Minibinder swaps against a ribonuclease P protein

The target is the ribonuclease P protein component from Flavobacteriales.

Target sequence: MQNFKYPKEEKLKKTNEIALLFEKGKWRTCENLRIILLKDKPSLPIESSKFGVSVSKRYFKKAVHRNRVKRLLRECYRLHKDLYKESFGEKTLAMLFWVSPEMPQKFQDVEVQFIRLCQSQKK

Starting binder sequence: SEEFRRRKKEILENYELVVDIVINRDFDFAEEEDDKLTEEEVEKLLIFVDRTFAKKLIELEEEYEAEQQ

In silico complex, binder last:
Amino acid sequence: MQNFKYPKEEKLKKTNEIALLFEKGKWRTCENLRIILLKDKPSLPIESSKFGVSVSKRYFKKAVHRNRVKRLLRECYRLHKDLYKESFGEKTLAMLFWVSPEMPQKFQDVEVQFIRLCQSQKK
Amino acid sequence: SEEFRRRKKEILENYELVVDIVINRDFDFAEEEDDKLTEEEVEKLLIFVDRTFAKKLIELEEEYEAEQQ
Repeated sequence: MQNFKYPKEEKLKKTNEIALLFEKGKWRTCENLRIILLKDKPSLPIESSKFGVSVSKRYFKKAVHRNRVKRLLRECYRLHKDLYKESFGEKTLAMLFWVSPEMPQKFQDVEVQFIRLCQSQKK
Repeated sequence: SEEFRRRKKEILENYELVVDIVINRDFDFAEEEDDKLTEEEVEKLLIFVDRTFAKKLIELEEEYEAEQQ
């Protein structure tokens, strides 16, 4: 049951961390994915990695649709956490958004974009 | 310039996205009722977001003006 929940320790929930991310984070876009991410650095240390996913009501009015997309985003992170860390860094604050009214037909539709987003950082 | 207009558009689009997420409390951690931000927390965050994005626009305008020098 709770093995499928997003762990509290990794959830981006503190107001000051959310504010810091929006103030200092960098935005990246790849197809239908948009991420804002802040890397740990000596002048602005991050205590632990936090990751969040979100889907705006402007794209899907029904909660069931937004929750399905959120689950797909979380699955991308869980399955490709090593690639994510290699691409963005070991300690980060981040929020990943799906920014399209198009419902993904299958997990692989989102997964390809997530991998491409991560790989674009290695340049 | 096209670069200035493009960057300004991106800032405004990101602003709209962030405001919508905050107003609707659509954060991943808020799946359980006890974890939801209070109305006061949402209001404080929106004020901060407004100030932050206003600063980003001002900084972009100043950068553009400096490049015209």

All structures here are predicted, and every binding outcome is computed from them rather than measured.

Trial 1 gives the starting binder threonine in place of Asn14 and isoleucine in place of Phe27. In this variant, predicted recognition of the target is poorer. Asn14, in the first helix, rests against target Trp27 and hydrogen-bonds to target Arg34, while the loop residue Phe27 meets target Ile18 and Met95. The variant has no reliable pose, so its contacts are unknown. The starting sequence remains the working design.

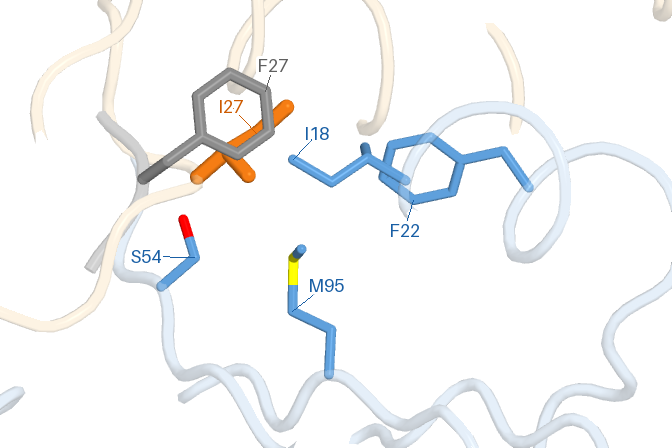
Isoleucine in place of Phe27 near target Ile18 and Met95, with the old side chain gray, the new one orange and target residues blue. Dashes in these pictures mark polar contacts in a single prediction; the text goes by what most predictions agree on, which may be fewer bonds.

Trial 2 puts aspartate in place of Glu16, methionine in place of Phe29 and arginine in place of Leu45. The verdict is reduced predicted binding. Glu16 pairs with target Arg58, Phe29 lies against target Leu12, Lys13 and Ile18, and Leu45, in the second helix, covers target Ile18 and Ala19. The new arrangement is uncertain, but a charge may suit that last nonpolar patch poorly.

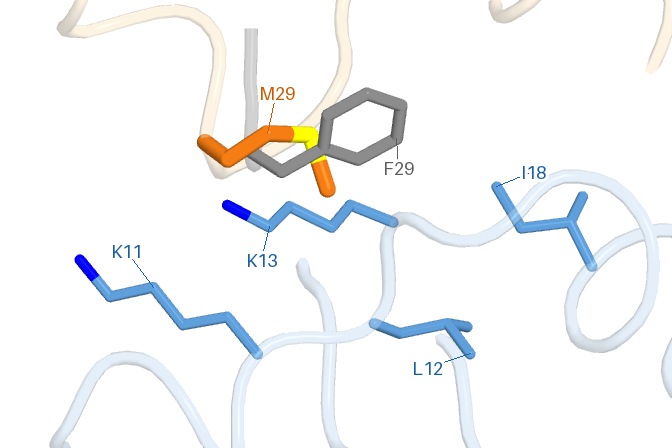
Methionine in place of Phe29, with target Leu12, Lys13 and Ile18.

Trial 3 puts valine in place of Leu17, isoleucine in place of Phe27 and arginine in place of Glu31. Relative to the working design, the result is a far poorer predicted binder. No dependable pose emerges. Valine may fall short of target Trp27, Phe97 and Val99, which Leu17 reaches, and arginine reverses a charge that pairs with target Arg74.

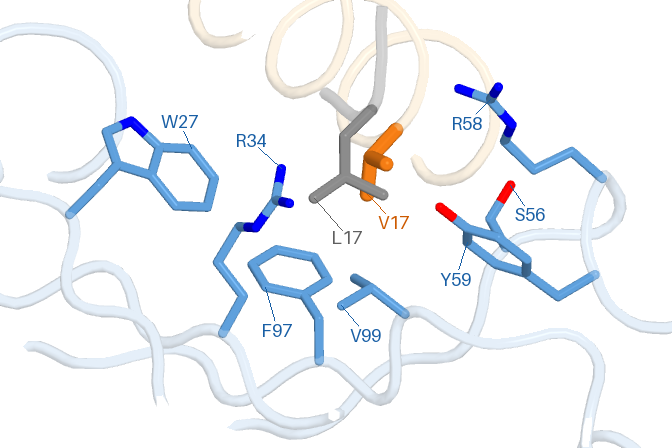
Valine in place of Leu17, with target Trp27, Phe97 and Val99.

Trial 4 puts lysine in place of both Leu17 and Leu37, and leucine in place of Asp26. The binder is expected to be far looser. Its placement is unresolved, but Lys17 would bring charge to a hydrophobic patch, and leucine cannot reproduce the salt bridges from Asp26 to target Arg66 and Lys70. Leu37 only grazes target Thr15.

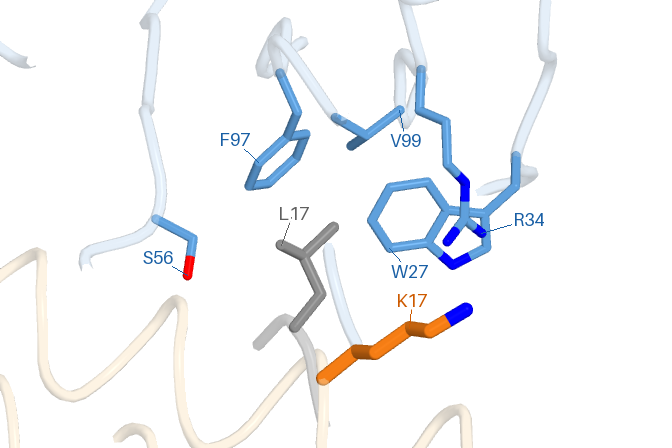
Lysine in place of Leu17, with target Trp27, Phe97 and Val99.

Trial 5 puts phenylalanine in place of Asn14, glutamate in place of Asn24, glutamine in place of Asp26 and tryptophan in place of Glu32. Modelled recognition is poorer. Asn24 leans on target Lys57, and Glu32 has no steady partner. The new contacts are unknown, though losing the Asn14 hydrogen bond and the Asp26 charge could both matter.

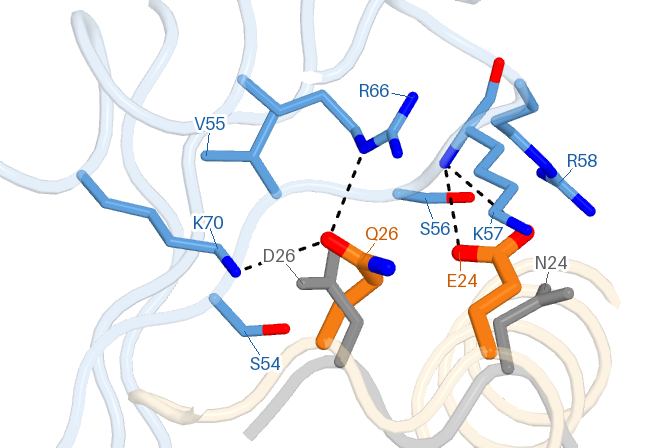
Glutamine in place of Asp26 and glutamate in place of Asn24, with target Lys57, Arg66 and Lys70.

Trial 6 puts proline in place of Glu13, aspartate in place of Glu16, asparagine in place of Asp20 and leucine in place of Phe27. The computed verdict is reduced binding. Glu13 only brushes target Arg34, while Asp20 hydrogen-bonds to target Ser56. Proline may disturb the first helix, but there is no trustworthy structure to check.

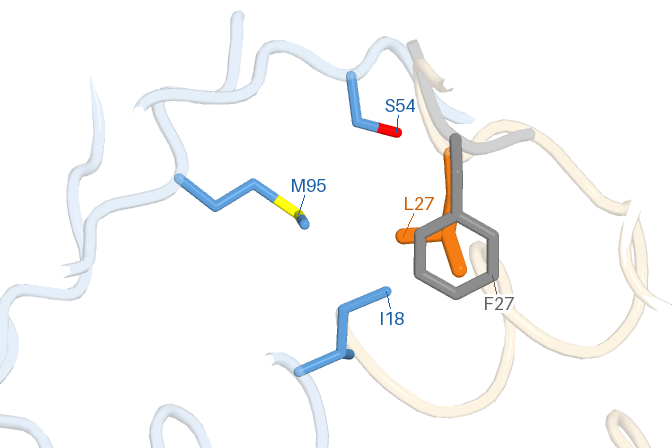
Leucine in place of Phe27, with target Ile18, Ser54 and Met95.

Trial 7 puts asparagine in place of both Glu13 and Asp20, glutamate in place of Asn14 and isoleucine in place of Phe27. These swaps make a poorer predicted binder. The pose is again uncertain. All three variants with Ile27 fall behind, hinting that target Ile18 and Met95 prefer a broad ring, though other swaps always accompany it.

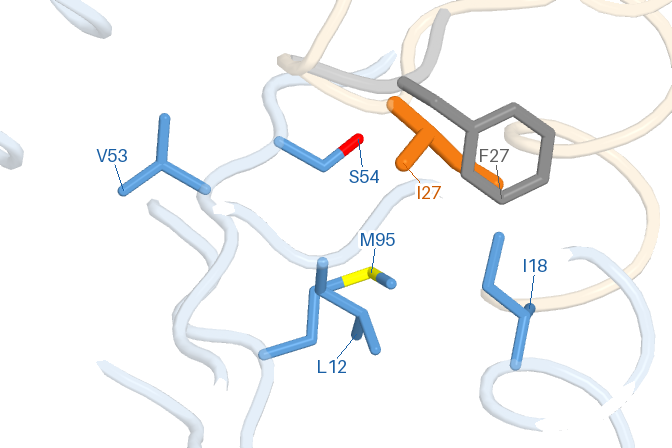
Isoleucine in place of Phe27, with target Leu12, Ile18 and Met95.

Trial 8 puts glutamate in place of Asp26 and valine in place of Ala30. The binder is expected to be tighter. Glu26 keeps the backbone hydrogen bond to target Ser54 and the salt bridges to target Arg66 and Lys70, and now also packs against both basic residues, plausibly through its extra methylene. Val30 skims target Asn67 and Lys70, and the binder's Phe27 backbone gains a hydrogen bond to that lysine. Both swaps enter the working design.

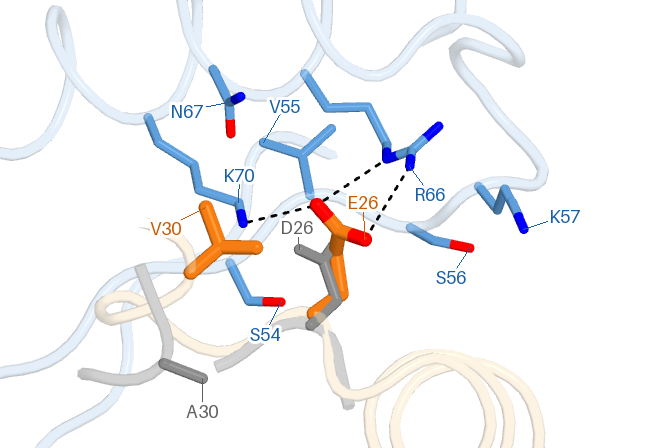
Glutamate in place of Asp26 and valine in place of Ala30, with target Arg66, Asn67 and Lys70.

Trial 9 puts tyrosine in place of Leu17, phenylalanine in place of Asp20, tryptophan in place of Phe48 and arginine in place of Lys56. Predicted recognition is far poorer. Phenylalanine cannot make the hydrogen bonds from Asp20 to target Ser56 and the target Lys57 backbone. Phe48 and Lys56 both contact target Glu23. Four larger side chains may crowd the interface, although the variant cannot be placed reliably.

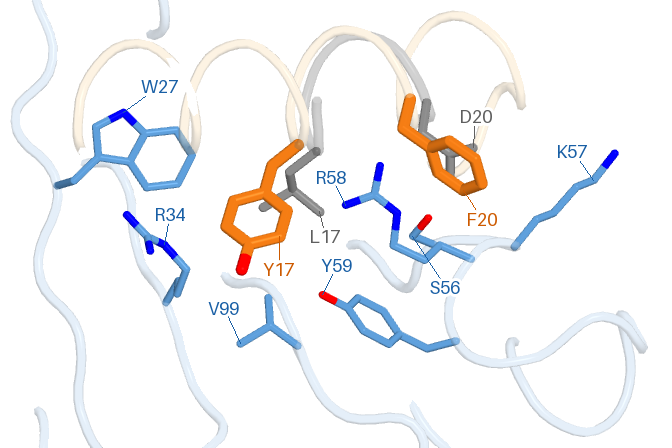
Tyrosine in place of Leu17 and phenylalanine in place of Asp20, with target Trp27, Ser56 and Lys57.

Trial 10 puts lysine in place of Ile23, glutamate in place of Asp28, aspartate in place of Glu32 and serine in place of Thr52. The verdict is improved predicted binding. Position 32 trades a salt bridge with target Lys11 for packing and a bridge with target Lys13. Ser52 stays against target Glu23, and Lys23 has no steady partner. Glu28 loses contacts with target Tyr6, Gly52 and Val53 and scarcely reaches target Arg74, which binder Phe29 now meets. These mixed changes do not clearly explain the gain. All four swaps carry forward.

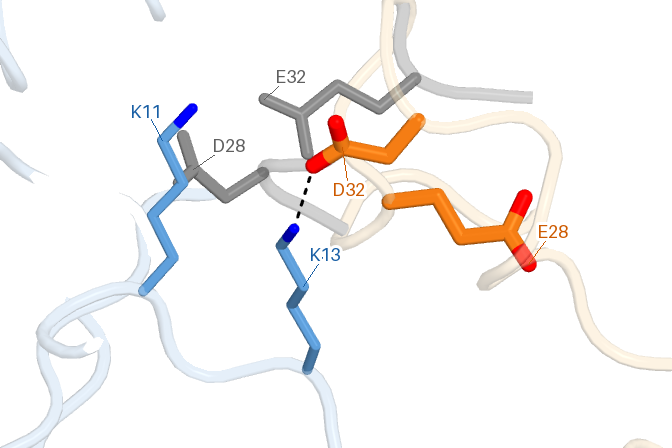
Glutamate in place of Asp28 and aspartate in place of Glu32, with target Lys11 and Lys13 and the old binder overlaid on the new pose.

Trial 11 puts histidine in place of Glu28, arginine in place of Phe29, methionine in place of Leu37 and valine in place of Phe53. Relative to the working design, this is a poorer predicted binder. Phe29 nestles among target Tyr6, Lys11, Lys13 and Arg74. Arg29 retains only the last, bringing two positive charges together, which is probably unfavorable. Binder Asp32 also loses target Lys13, while Met37 settles against target Thr15.

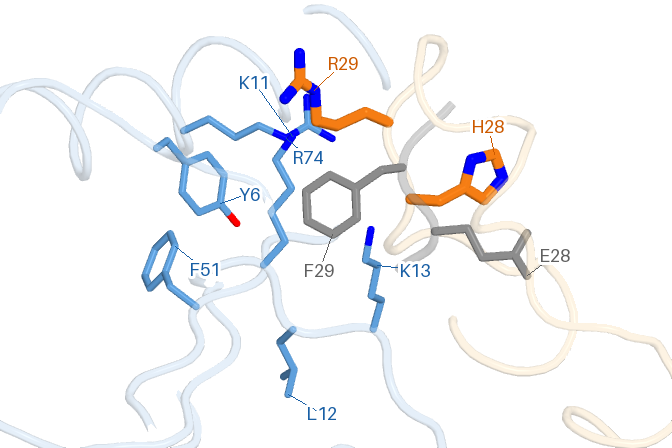
Arginine in place of Phe29 and histidine in place of Glu28, with target Tyr6, Lys13 and Arg74.

Trial 12 puts asparagine in place of Asp20, histidine in place of Phe27 and isoleucine in place of Phe29. The binder is expected to be much looser. Asn20 touches target Ser56 but makes neither of the aspartate's hydrogen bonds, His27 leaves target Ile18 and Met95, and Ile29 finds no lasting contact. Weakening three anchors together may explain the size of the drop.

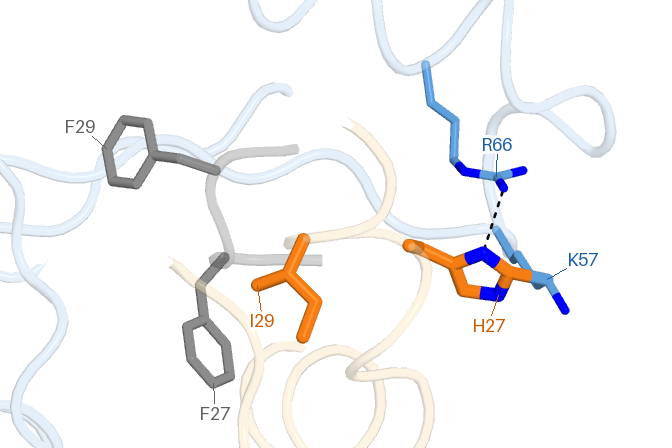
Isoleucine in place of Phe29 and histidine in place of Phe27, with target Lys57 and Arg66 and the old binder overlaid on the new pose.

Trial 13 puts aspartate in place of Glu13 and serine in place of Glu31. Predicted recognition is about the same. Asp13 gains salt bridges to target Arg34 and Arg58, while Ser31 gives up one to target Lys11. The effects may cancel, and neither swap is kept.

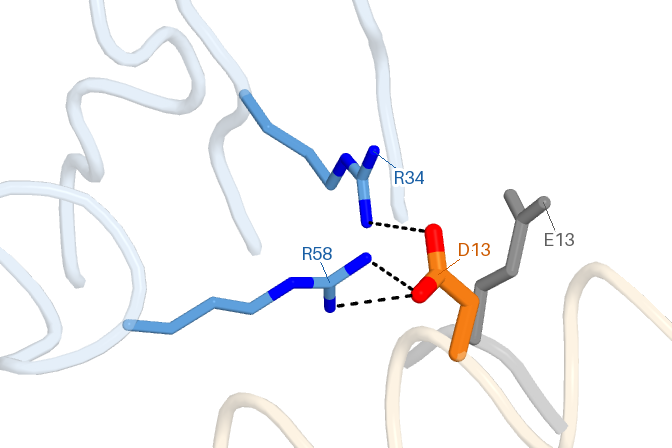
Aspartate in place of Glu13, with target Arg34 and Arg58.

Trial 14 puts aspartate in place of Phe29 and asparagine in place of Ser52. The computed verdict is reduced binding. Asp29 forms a salt bridge with target Lys11, and Asn52 adds a hydrogen bond to the target Phe22 backbone. The ring's packing is gone, however, and these polar contacts apparently do not make up for it.

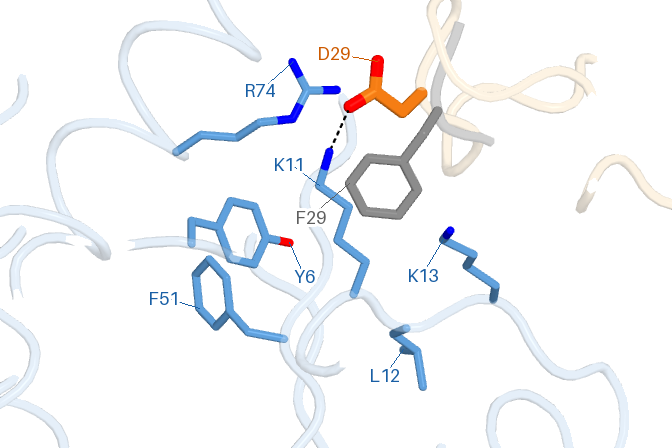
Aspartate in place of Phe29, with target Tyr6, Lys11, Lys13 and Arg74.

Trial 15 puts aspartate in place of both Asn14 and Glu26, tryptophan in place of Phe29 and isoleucine in place of Phe48. The swaps make a far poorer predicted binder. Trp29 keeps the phenylalanine's partners, so the cost may lie elsewhere. Asp14 bridges to target Arg34 but leaves target Trp27, as does binder Leu17. Asp26 loses the salt bridge to target Lys70, Ile48 loses target Ala19, and binder Asp20 drops both hydrogen bonds.

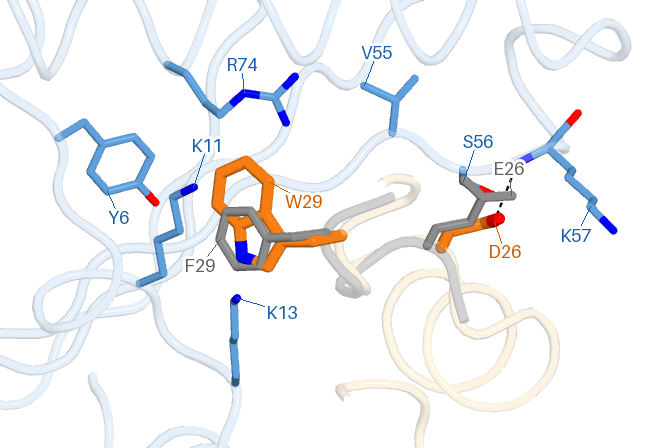
Aspartate in place of Glu26 and tryptophan in place of Phe29, with target Tyr6, Lys13, Lys57 and Arg74.

Trial 16 puts tryptophan in place of Leu17 and valine in place of Phe48. Binding is expected to be far looser. Trp17 keeps target Trp27 and Phe97 and adds target Arg34 and Val99, while Val48 retains target Ala19 and Glu23. Yet binder Asn14, Glu16 and Asp20 each lose a contact, suggesting that the bulky indole disturbs the seating of the first helix.

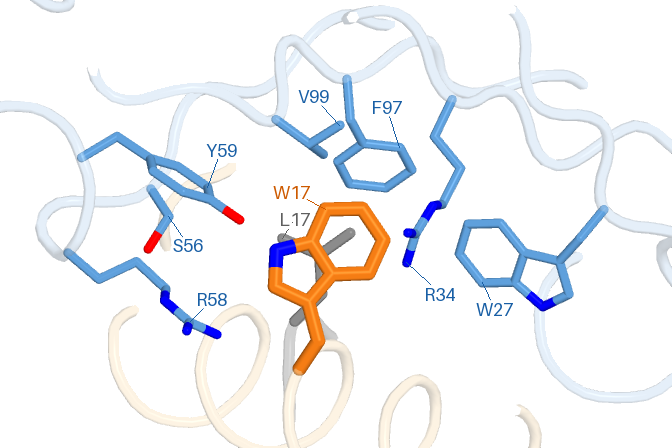
Tryptophan in place of Leu17, with target Trp27, Arg34, Phe97 and Val99.

Trial 17 puts alanine in place of Glu16, lysine in place of Phe27, serine in place of Thr38 and asparagine in place of Phe48. Modelled recognition is far poorer. Ala16 cannot bridge to target Arg58, Lys27 abandons target Ile18 and Met95, and position 38 stays out of contact. The binder shifts, and its Glu26 separates from target Ser54 and Arg66. Losing the hydrophobic anchor at 27 is a plausible cause.

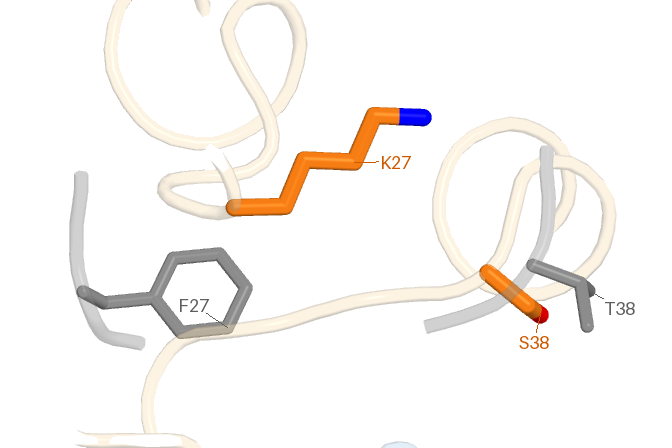
Lysine in place of Phe27 and serine in place of Thr38, with the old binder overlaid on the new pose and no target residue near enough to draw.

Trial 18 puts aspartate in place of Glu13, histidine in place of Asn24 and asparagine in place of Phe48. The verdict is improved predicted binding. Asp13 again bridges to target Arg34 and Arg58, while binder Glu16 loses its bridge to the latter. His24 keeps the packing against target Lys57 without the asparagine's hydrogen bond, and Asn48 merely brushes target Ala19. Asp13 may help now that binder Glu31 is retained, unlike in trial 13, but its contribution is not isolated. All three swaps are kept.

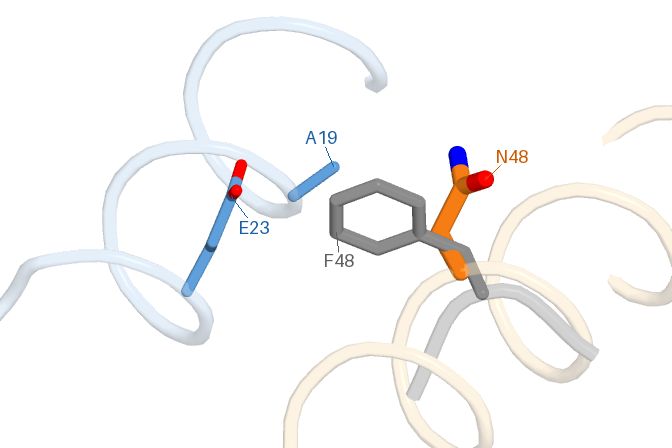
Asparagine in place of Phe48, with target Ala19 and Glu23.

This working design is the best overall, with far better predicted binding than the start. It carries Asp13, Lys23, His24, Glu26, Glu28, Val30, Asp32, Asn48 and Ser52.

Final binder sequence: SEEFRRRKKEILDNYELVVDIVKHREFEFVEDEDDKLTEEEVEKLLINVDRSFAKKLIELEEEYEAEQQ

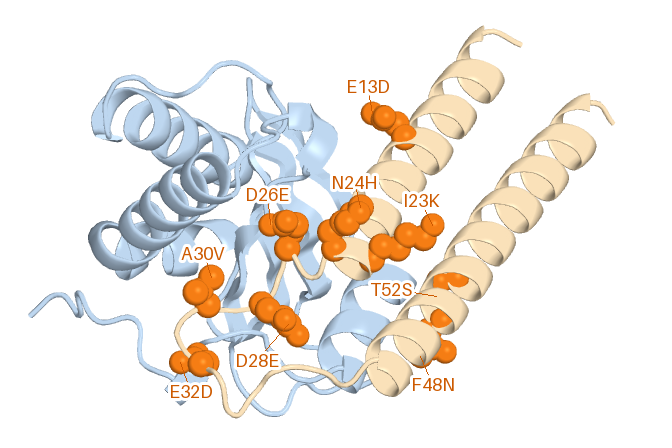
The final complex, with the target pale blue, the binder pale orange and side chains that differ from the start as orange spheres.

The predictions favor well-fitted hydrophobic anchors surrounded by acids that meet this target's lysines and arginines. Because swaps always come in groups, each positional preference is an inference. On the binder's first helix, Leu17, Val18 and Ile21 cover target Phe22, Trp27 and Phe97, with leucine apparently the suitable size at 17. Asn14 and Asp20 supply hydrogen bonds, and Asp13 reaches two target arginines. In the binder's loop, the predictions favor phenylalanine at 27 and 29, glutamate at 26 for target Arg66 and Lys70, and acids at 31, 32 and 35 for target Lys11 and Lys13. On its second helix, Leu45 covers target Ile18 and Ala19, while the ring at 48 appears dispensable.

The changes to avoid, on these predictions, are shrinking, enlarging or charging binder Leu17, replacing either loop phenylalanine, replacing Asn14, and removing the acid at 20 or 26. An extra salt bridge or a larger side chain does not appear to pay when it costs the packing and hydrogen bonds already in place.